The target was a metal-dependent transcriptional regulator from Neglectibacter.

Target sequence: MDLLQAGGGNLDKEGFYTLKGYTMMEHGLITSSMEDYLEMICRMSEQSKVVRISSLAQALHVKPPSASKMAGNLRAQELIEFPRYGYITLTPMGKKLGEYLVQRHETIGRLLCLINGTQDELEEVEKIEHFLSPRTVLNIRKFLEQQEKK

Starting minibinder sequence: VLDAVIFFANLTADSEDPEFRRSVNAFRRRLRKAKTRKAQKAAARRFLKQLEKLLKKRKKEGLKPAAFYYLFGDLDLFKLIIKAFIRS

In silico complex, binder last:
Amino acid sequence: MDLLQAGGGNLDKEGFYTLKGYTMMEHGLITSSMEDYLEMICRMSEQSKVVRISSLAQALHVKPPSASKMAGNLRAQELIEFPRYGYITLTPMGKKLGEYLVQRHETIGRLLCLINGTQDELEEVEKIEHFLSPRTVLNIRKFLEQQEKK
Amino acid sequence: VLDAVIFFANLTADSEDPEFRRSVNAFRRRLRKAKTRKAQKAAARRFLKQLEKLLKKRKKEGLKPAAFYYLFGDLDLFKLIIKAFIRS
Repeated sequence: MDLLQAGGGNLDKEGFYTLKGYTMMEHGLITSSMEDYLEMICRMSEQSKVVRISSLAQALHVKPPSASKMAGNLRAQELIEFPRYGYITLTPMGKKLGEYLVQRHETIGRLLCLINGTQDELEEVEKIEHFLSPRTVLNIRKFLEQQEKK
Repeated sequence: VLDAVIFFANLTADSEDPEFRRSVNAFRRRLRKAKTRKAQKAAARRFLKQLEKLLKKRKKEGLKPAAFYYLFGDLDLFKLIIKAFIRS
């Protein structure tokens, strides 16, 4: 997905692109934990896996009551649909934000692997990704694209 | 790794934080003048020290999240890039 086109325009400083969900993250409506859950739901959906509370809890190494509570929070923000008897599914907004979060994780991973000369930086990516602005993530992607075309 | 250092220094050169803005622009000037990798790393070490001091100072001040929501995260990443360059 081309993140440069996702936000439709600049909402703050000239020349910055924003995602539809960026405002929600800035205003504290989406916590770091919610981001981890939404990212996982998106990854599981991309793999055509059924997303149940039990599967989600197992994937995130949390207890099912914690996963159920967080799914409720995501539903309250209209990022997922979570019927009482059924599967978790992404709303259109949840899908767009989840795809951004997946790409954010991969983009930061590529940068850290490049600068450290390693093949995996999972732990460091997970420590920092929640605190990087969408502007910074977008510019990291631009930098990496420039490096690949050299 | 130098390319990443230059890219992020340029990206942050217009920071709204005047102390950081002065420090990163001084670093950019020193980097442009540096003729050797040794001089480039010396400039980077000087900037890294200033950056670490600033981050510590801002953390003590308890900046409200809304005003500087991503400040610490972006600068922590920059710090990682600078450290990788110095080590290279």

All structures were computed, and each effect came from comparing predicted interfaces rather than from measurement.

## Step 1

If p.Phe8Ile and p.Leu11Tyr were made in the starting binder, the first parent, binding was predicted to be poorer. In helix 1, Phe8 had packed against target Leu111 and Ile140, whereas Ile8 found no lasting partner. Binder Tyr11 kept leucine's contact with target Asn139 and added hydrogen bonds to Arg135 and Thr136. The lost aromatic packing may have outweighed those bonds, and the parent stayed.

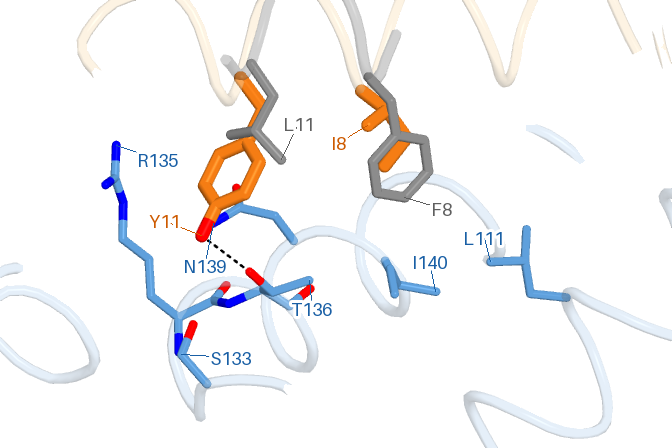
Substitutions p.Phe8Ile and p.Leu11Tyr, with old side chains gray, new ones orange, and target residues including Leu111, Arg135, Thr136 and Ile140 blue. These views use one predicted model apiece and draw its polar contacts as dashes; the text goes by what most predictions agree on, which may be fewer bonds.

## Step 2

When we introduced p.Leu80Ile, we saw steady predicted binding. In helix 4, isoleucine kept leucine's contact with target Glu124 and also reached Ile128, while binder Tyr70 picked up target Glu26. These additions brought no clear benefit, so Leu80 remained.

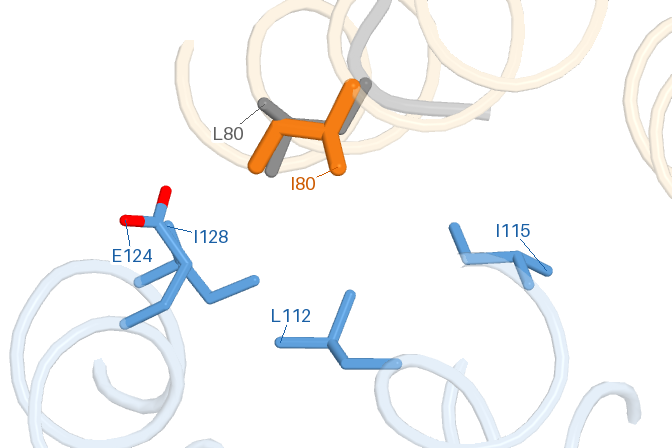
Substitution p.Leu80Ile beside target Leu112, Ile115, Glu124 and Ile128.

## Step 3

Status of p.Glu16Trp: predicted affinity diminished versus the parent. Glu16 lay in a binder loop with no stable target contact, and the variant could not be placed reliably. The contacts did not explain the loss, and the substitution was dropped.

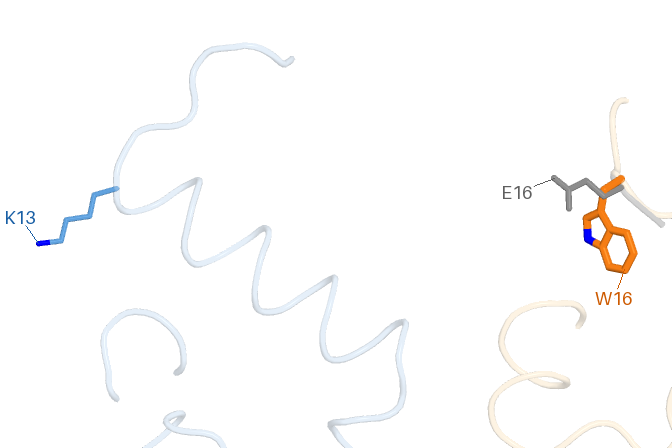
Substitution p.Glu16Trp with target Lys13.

## Step 4

The sequence containing p.Val1Ile and p.Ala84Asn was predicted to bind more loosely and was set aside. Val1, at the binder's N-terminus, and Ala84, in helix 4, had both rested against target Ile115. The variant's placement was uncertain. A polar amide might have suited that hydrophobic neighbor poorly, but neither substitution was tested alone.

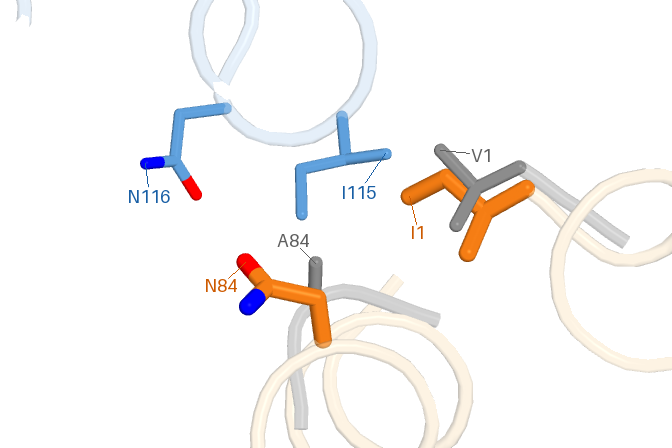
Substitutions p.Val1Ile and p.Ala84Asn with target Ile115 and Asn116.

## Step 5

If p.Ala84Leu was made, binding was expected to be far poorer. Binder Ala84 had fitted against target Ile115, while leucine gave no dependable binding geometry. Since a hydrophobic replacement also fared badly, the likely constraint was room for only a small side chain. Alanine stayed.

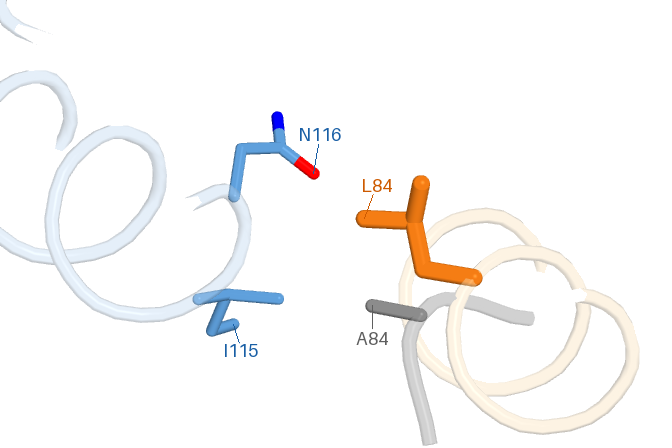
Substitution p.Ala84Leu with target Ile115 and Asn116.

## Step 6

When we introduced p.Glu16Thr and p.Leu77Glu, we saw far looser predicted binding and kept the parent. Binder Glu16 had lacked a regular partner, but Leu77 in helix 4 had packed against target Leu111 and Leu132. The new contacts could not be trusted. Burying a carboxylate among leucines is costly, which made position 77 the likelier cause.

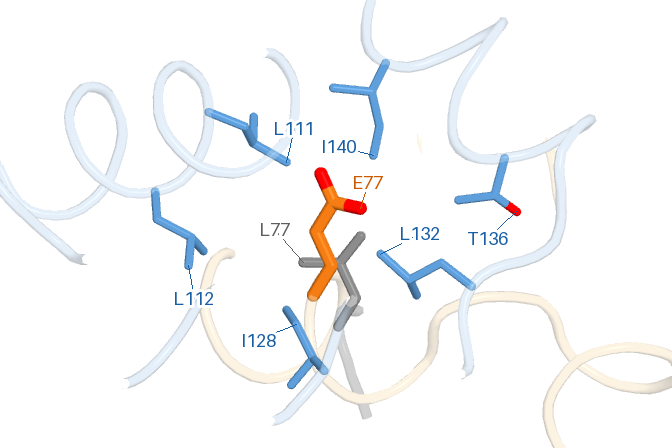
Substitution p.Leu77Glu, overlaid on the parent's pose, with target Leu111, Leu132 and Ile140.

## Step 7

Status of p.Phe7Tyr with p.Glu16Asp: computed affinity diminished, and neither was kept. In helix 1, Tyr7 preserved phenylalanine's packing against target Asn139 and Phe143 and added a hydrogen bond to the Asn139 backbone. Binder position 16 remained unengaged. However, the binder shifted: its Leu80 reached target Leu112, while its Tyr70 lost target Phe131, Leu132 and Ser133. The shift may have cost more than the new bond supplied.

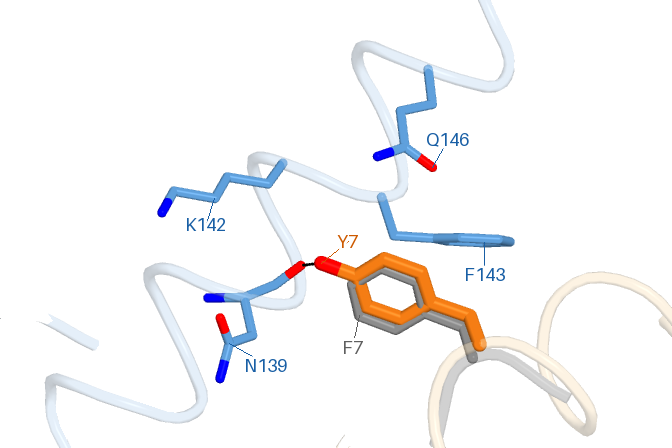
Substitution p.Phe7Tyr beside target Asn139, Lys142, Phe143 and Gln146.

## Step 8

The sequence containing p.Gly73Phe and p.Asp74Gln was modelled as binding far more loosely and was discarded. In helix 4, Gly73 had grazed target Phe131 and Leu132, and binder Asp74 had hydrogen-bonded to target Ser133 and Thr136. No reliable arrangement emerged for the variant. Crowding by the new ring, disrupted hydrogen bonds, or both could have been responsible.

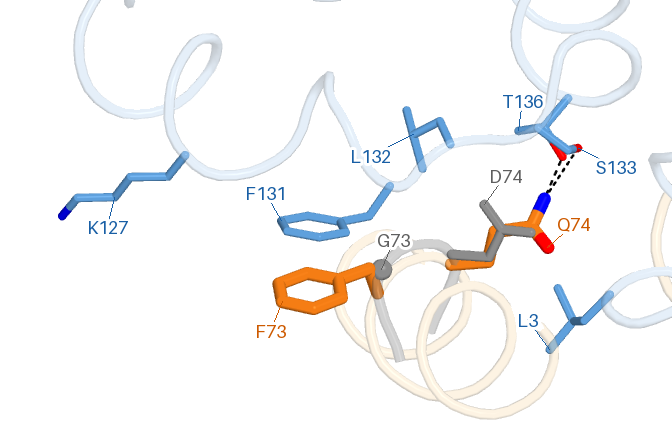
Substitutions p.Gly73Phe and p.Asp74Gln with target Phe131, Leu132, Ser133 and Thr136.

## Step 9

If p.Glu16Ser and p.Tyr70Leu were made, binding was predicted to be comparable. Tyr70 in helix 4 had spread across target Tyr22 and Phe131 through Pro134, whereas leucine met only target Met1 and Ser133. Binder position 16 still had no partner. The ring's broad contact therefore seemed dispensable, though the parent was retained.

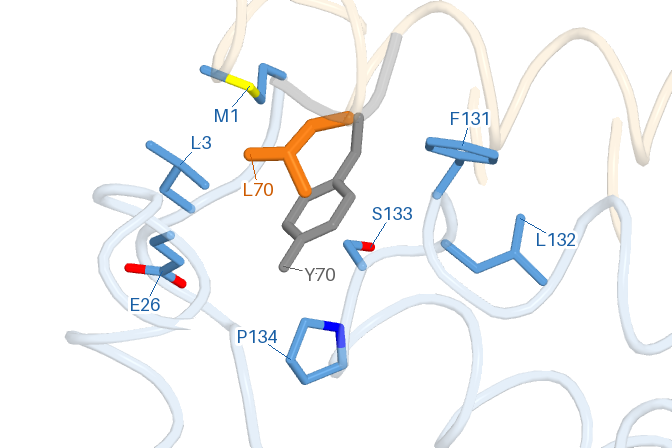
Substitution p.Tyr70Leu with target Met1 and Phe131 through Pro134.

## Step 10

When we introduced p.Leu80Phe and p.Arg87Leu, we saw much looser computed binding and kept neither. In helix 4, Leu80 had touched target Glu124, and binder Arg87 had hydrogen-bonded to target Asn116. The variant's position was unresolved. A leucine side chain cannot form that bond, and phenylalanine may have been too bulky, but their effects were not separated.

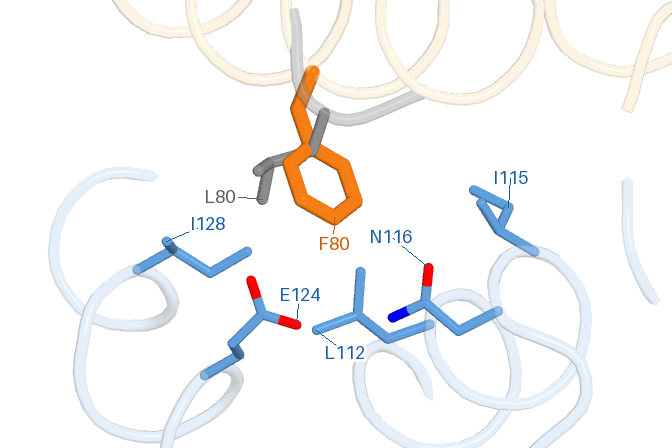
Substitution p.Leu80Phe with target Leu112, Ile115, Asn116 and Glu124.

## Step 11

Status of p.Phe8Trp with p.Tyr70Trp: predicted affinity was retained, and the parent stayed. Binder Trp8 kept target Ile140 and exchanged Leu111 for Phe143. Binder Trp70 held only target Leu132 and Ser133 from tyrosine's wider set. Together with step 1, this suggested that position 8 accommodated an aromatic ring better than a short, branched side chain.

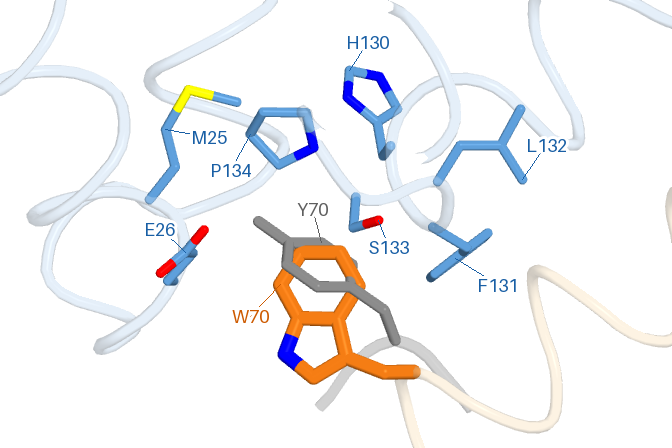
Substitution p.Tyr70Trp beside target Phe131, Leu132, Ser133 and Pro134.

## Step 12

The sequence containing p.Ala66Lys was predicted to bind more tightly and became the parent. Ala66 in helix 4 had made no persistent contact, whereas lysine reached target Glu26 and Gly28. This lone substitution accounted for the gain. Its length probably extended the interface, and its positive charge may have suited the glutamate, although no salt bridge appeared.

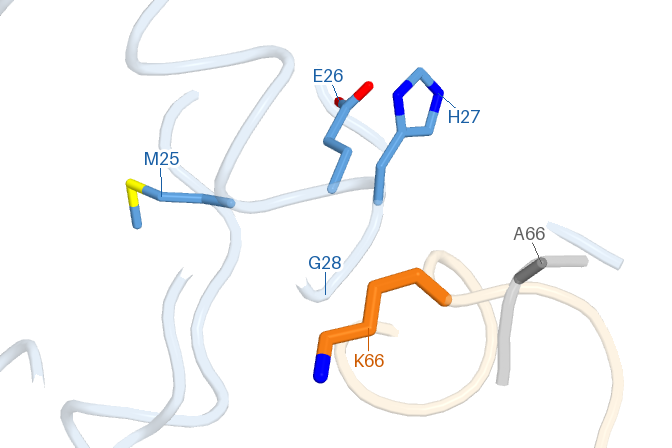
Substitution p.Ala66Lys beside target Met25, Glu26, His27 and Gly28.

## Step 13

If p.Leu80Ile was made in the new parent, binding was again expected to be comparable. Leucine had rested against target Glu124, while isoleucine only brushed target Leu112, Ile115 and Glu124. Close packing here apparently contributed little, and Leu80 stayed.

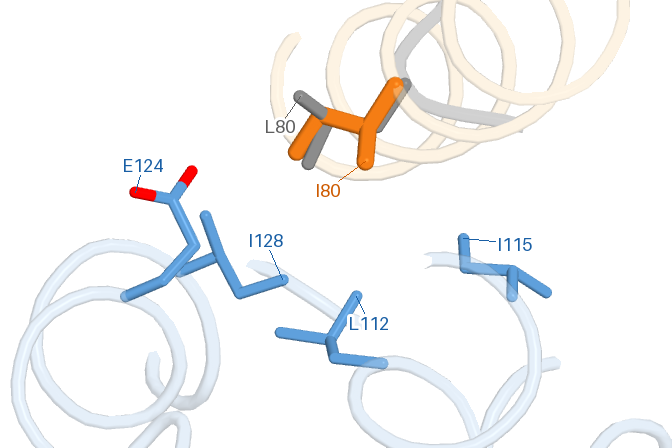
Substitution p.Leu80Ile with target Leu112, Ile115, Glu124 and Ile128.

## Step 14

When we introduced p.Phe7Arg and p.Lys66Glu, we saw far looser predicted binding and kept the parent. Binder Phe7 had lain against target Asn139 and Phe143, and binder Lys66 against target Glu26 and Gly28. The variant could not be positioned with confidence. Loss of the aromatic ring and repulsion between glutamates were both plausible causes.

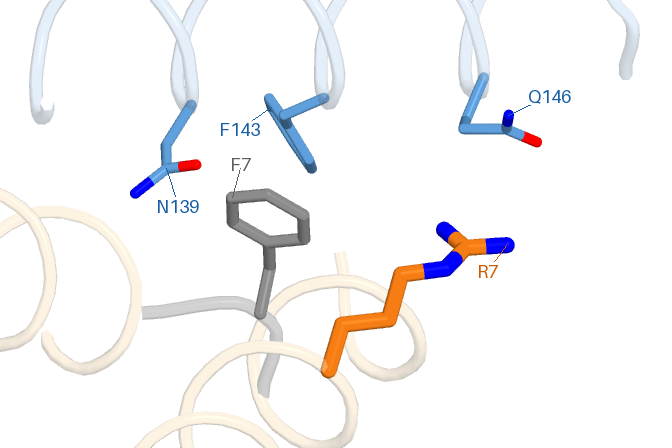
Substitution p.Phe7Arg with target Asn139, Phe143 and Gln146.

## Step 15

Status of p.Asp17Ile with p.Leu80Val: modelled affinity was retained, and neither was adopted. Binder loop position 17 had no stable contact before or after. Valine traded leucine's packing against target Glu124 for glancing contacts with target Leu112, Ile115 and Glu124, again suggesting tolerance for modest aliphatic side chains.

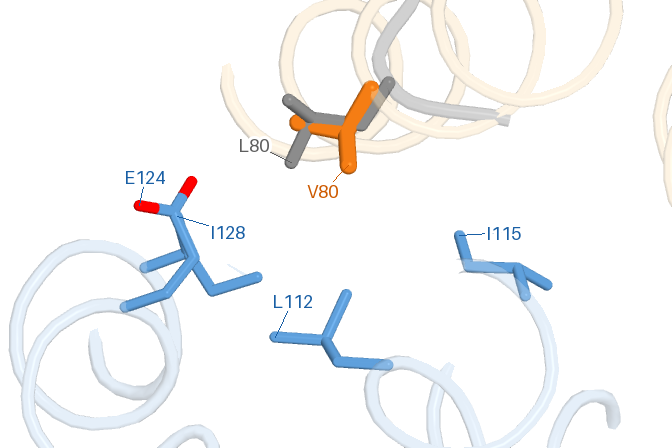
Substitution p.Leu80Val beside target Leu112, Ile115, Glu124 and Ile128.

## Step 16

The sequence containing p.Tyr69Lys and p.Leu77Phe was predicted to bind more tightly and became the parent. In helix 4, Tyr69 had only skimmed target Phe131, whereas lysine formed a salt bridge with target Glu35 and a hydrogen bond to the backbone of target Met25. Binder Phe77 kept leucine's contacts with target Leu111, Leu132 and Ile140 and added Thr136, while binder Phe8 gained target Asn139. Either charge pairing or fuller packing could have helped.

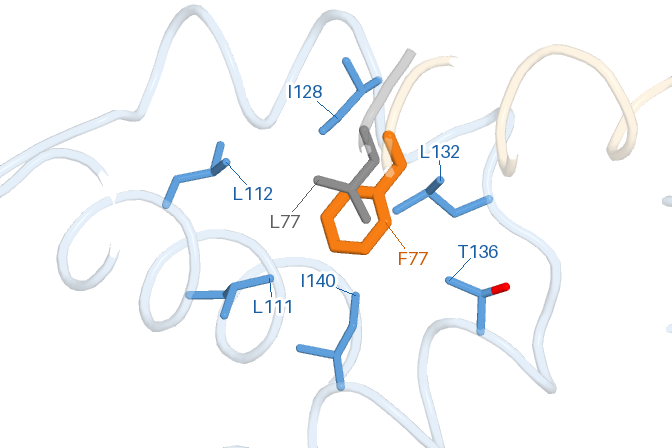
Substitution p.Leu77Phe among target Leu111, Leu132, Thr136 and Ile140.

## Step 17

If p.Asp76Val and p.Phe77Leu were made, binding was predicted to be far better, and both were carried forward. Asp76 in helix 4 had lacked a steady partner, whereas valine packed against target Ile128. The restored binder Leu77 held target Leu111 and Leu132 but released Thr136 and Ile140. Matching a hydrophobic target residue with valine was a plausible source of the gain, though it was not isolated.

Other contacts also changed. Binder Phe7 gained target Ile140, binder Phe8 left target Asn139 and Ile140 for Thr136, and binder Leu11 reached that threonine too. Binder Asp74 lost its hydrogen bond to the backbone of target Ser133.

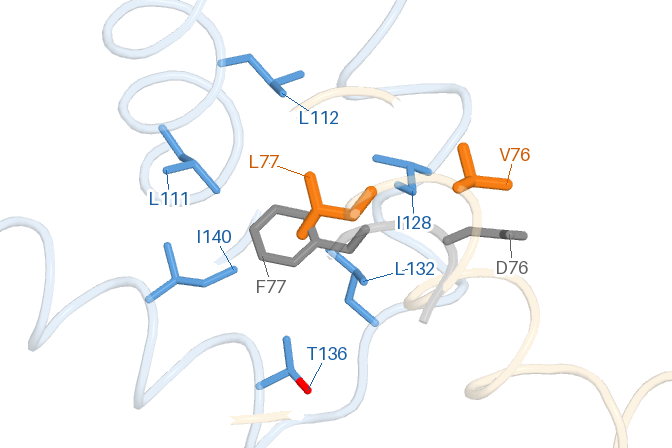
Substitutions p.Asp76Val and p.Phe77Leu among target Leu111, Ile128, Leu132 and Ile140.

## Step 18

When we introduced p.Asp14Glu and p.Lys66Arg, we saw steady predicted binding and kept the parent. The binder's loop residue Asp14 had formed a salt bridge with target Arg135, which glutamate did not maintain. At binder position 66, arginine lay against target Glu26, whereas lysine had by now settled against target His27. Either the bridge mattered little or the substitutions offset each other.

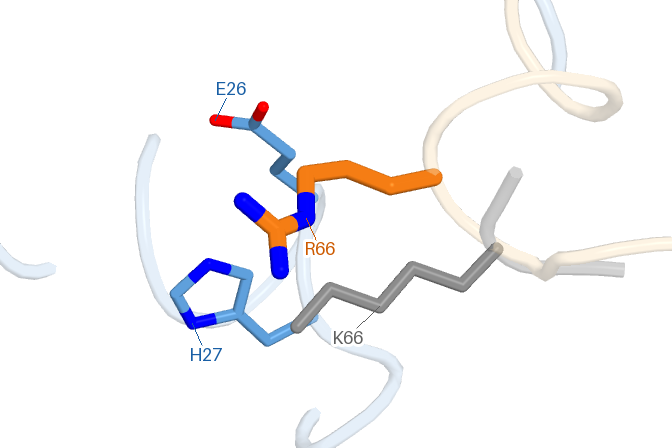
Substitution p.Lys66Arg, with the parent overlaid on the variant's pose, beside target Glu26 and His27.

## Step 19

Status of p.Leu11Thr with p.Asp74Phe: predicted affinity diminished, and neither was kept. Binder Leu11 had packed against target Thr136 and Asn139, but threonine only grazed the latter. Binder Phe74 leaned on target Thr136, replacing aspartate's light contacts there and at Phe131 and Leu132. Binder Phe7 lost target Ile140, while binder Phe8 moved from target Thr136 to Leu111, Ile140 and Phe143. The smaller threonine or the bulky new ring may have unsettled helix 1.

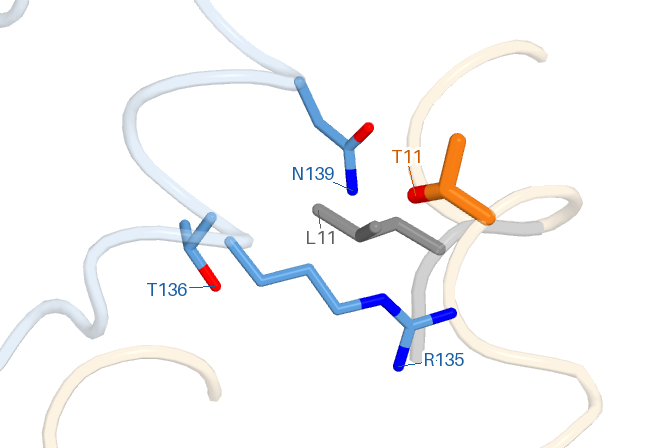
Substitution p.Leu11Thr beside target Arg135, Thr136 and Asn139.

## What the predictions favored

The best design came from step 17 and carried p.Ala66Lys, p.Tyr69Lys and p.Asp76Val. It was predicted to bind far better than the start, with a confidently modelled interface.

Final sequence: VLDAVIFFANLTADSEDPEFRRSVNAFRRRLRKAKTRKAQKAAARRFLKQLEKLLKKRKKEGLKPKAFKYLFGDLVLFKLIIKAFIRS

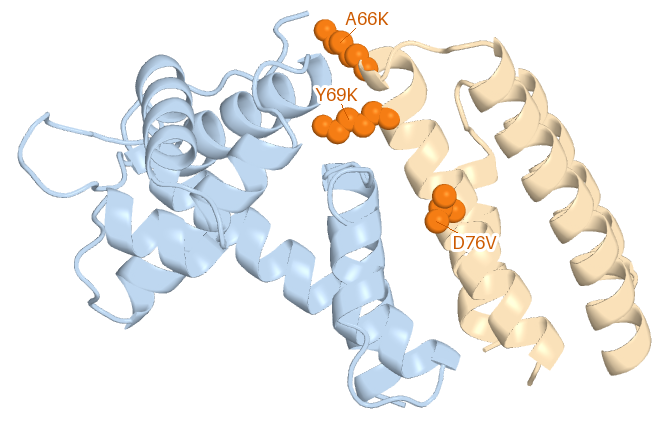
The whole final complex, with the target pale blue, the binder pale orange and side chains differing from the start as orange spheres.

The predictions favored a largely hydrophobic face built from two binder helices. In helix 1, aromatic Phe7 and Phe8 and aliphatic Leu11 covered target Thr136, Asn139, Ile140 and Phe143. In helix 4, Val76 met target Ile128, binder Leu77 met target Leu111 and Leu132, and binder Ile81 and the small Ala84 met target Ile115.

Around that face, they favored long, positive side chains near target Met25 to His27, most clearly at binder position 66 and probably at 69. Binder Arg87 kept its hydrogen bond to target Asn116. Binder position 70 appeared to accept leucine or tryptophan, and position 80 isoleucine or valine.

The clearest things to avoid in the binder were enlarging Ala84 and placing tryptophan at 16. Paired substitutions also argued, less certainly, against acids at 66 or 77, arginine or tyrosine at 7, isoleucine at 8, threonine at 11, phenylalanine at 73 or 80, and replacing Asp74 or Arg87.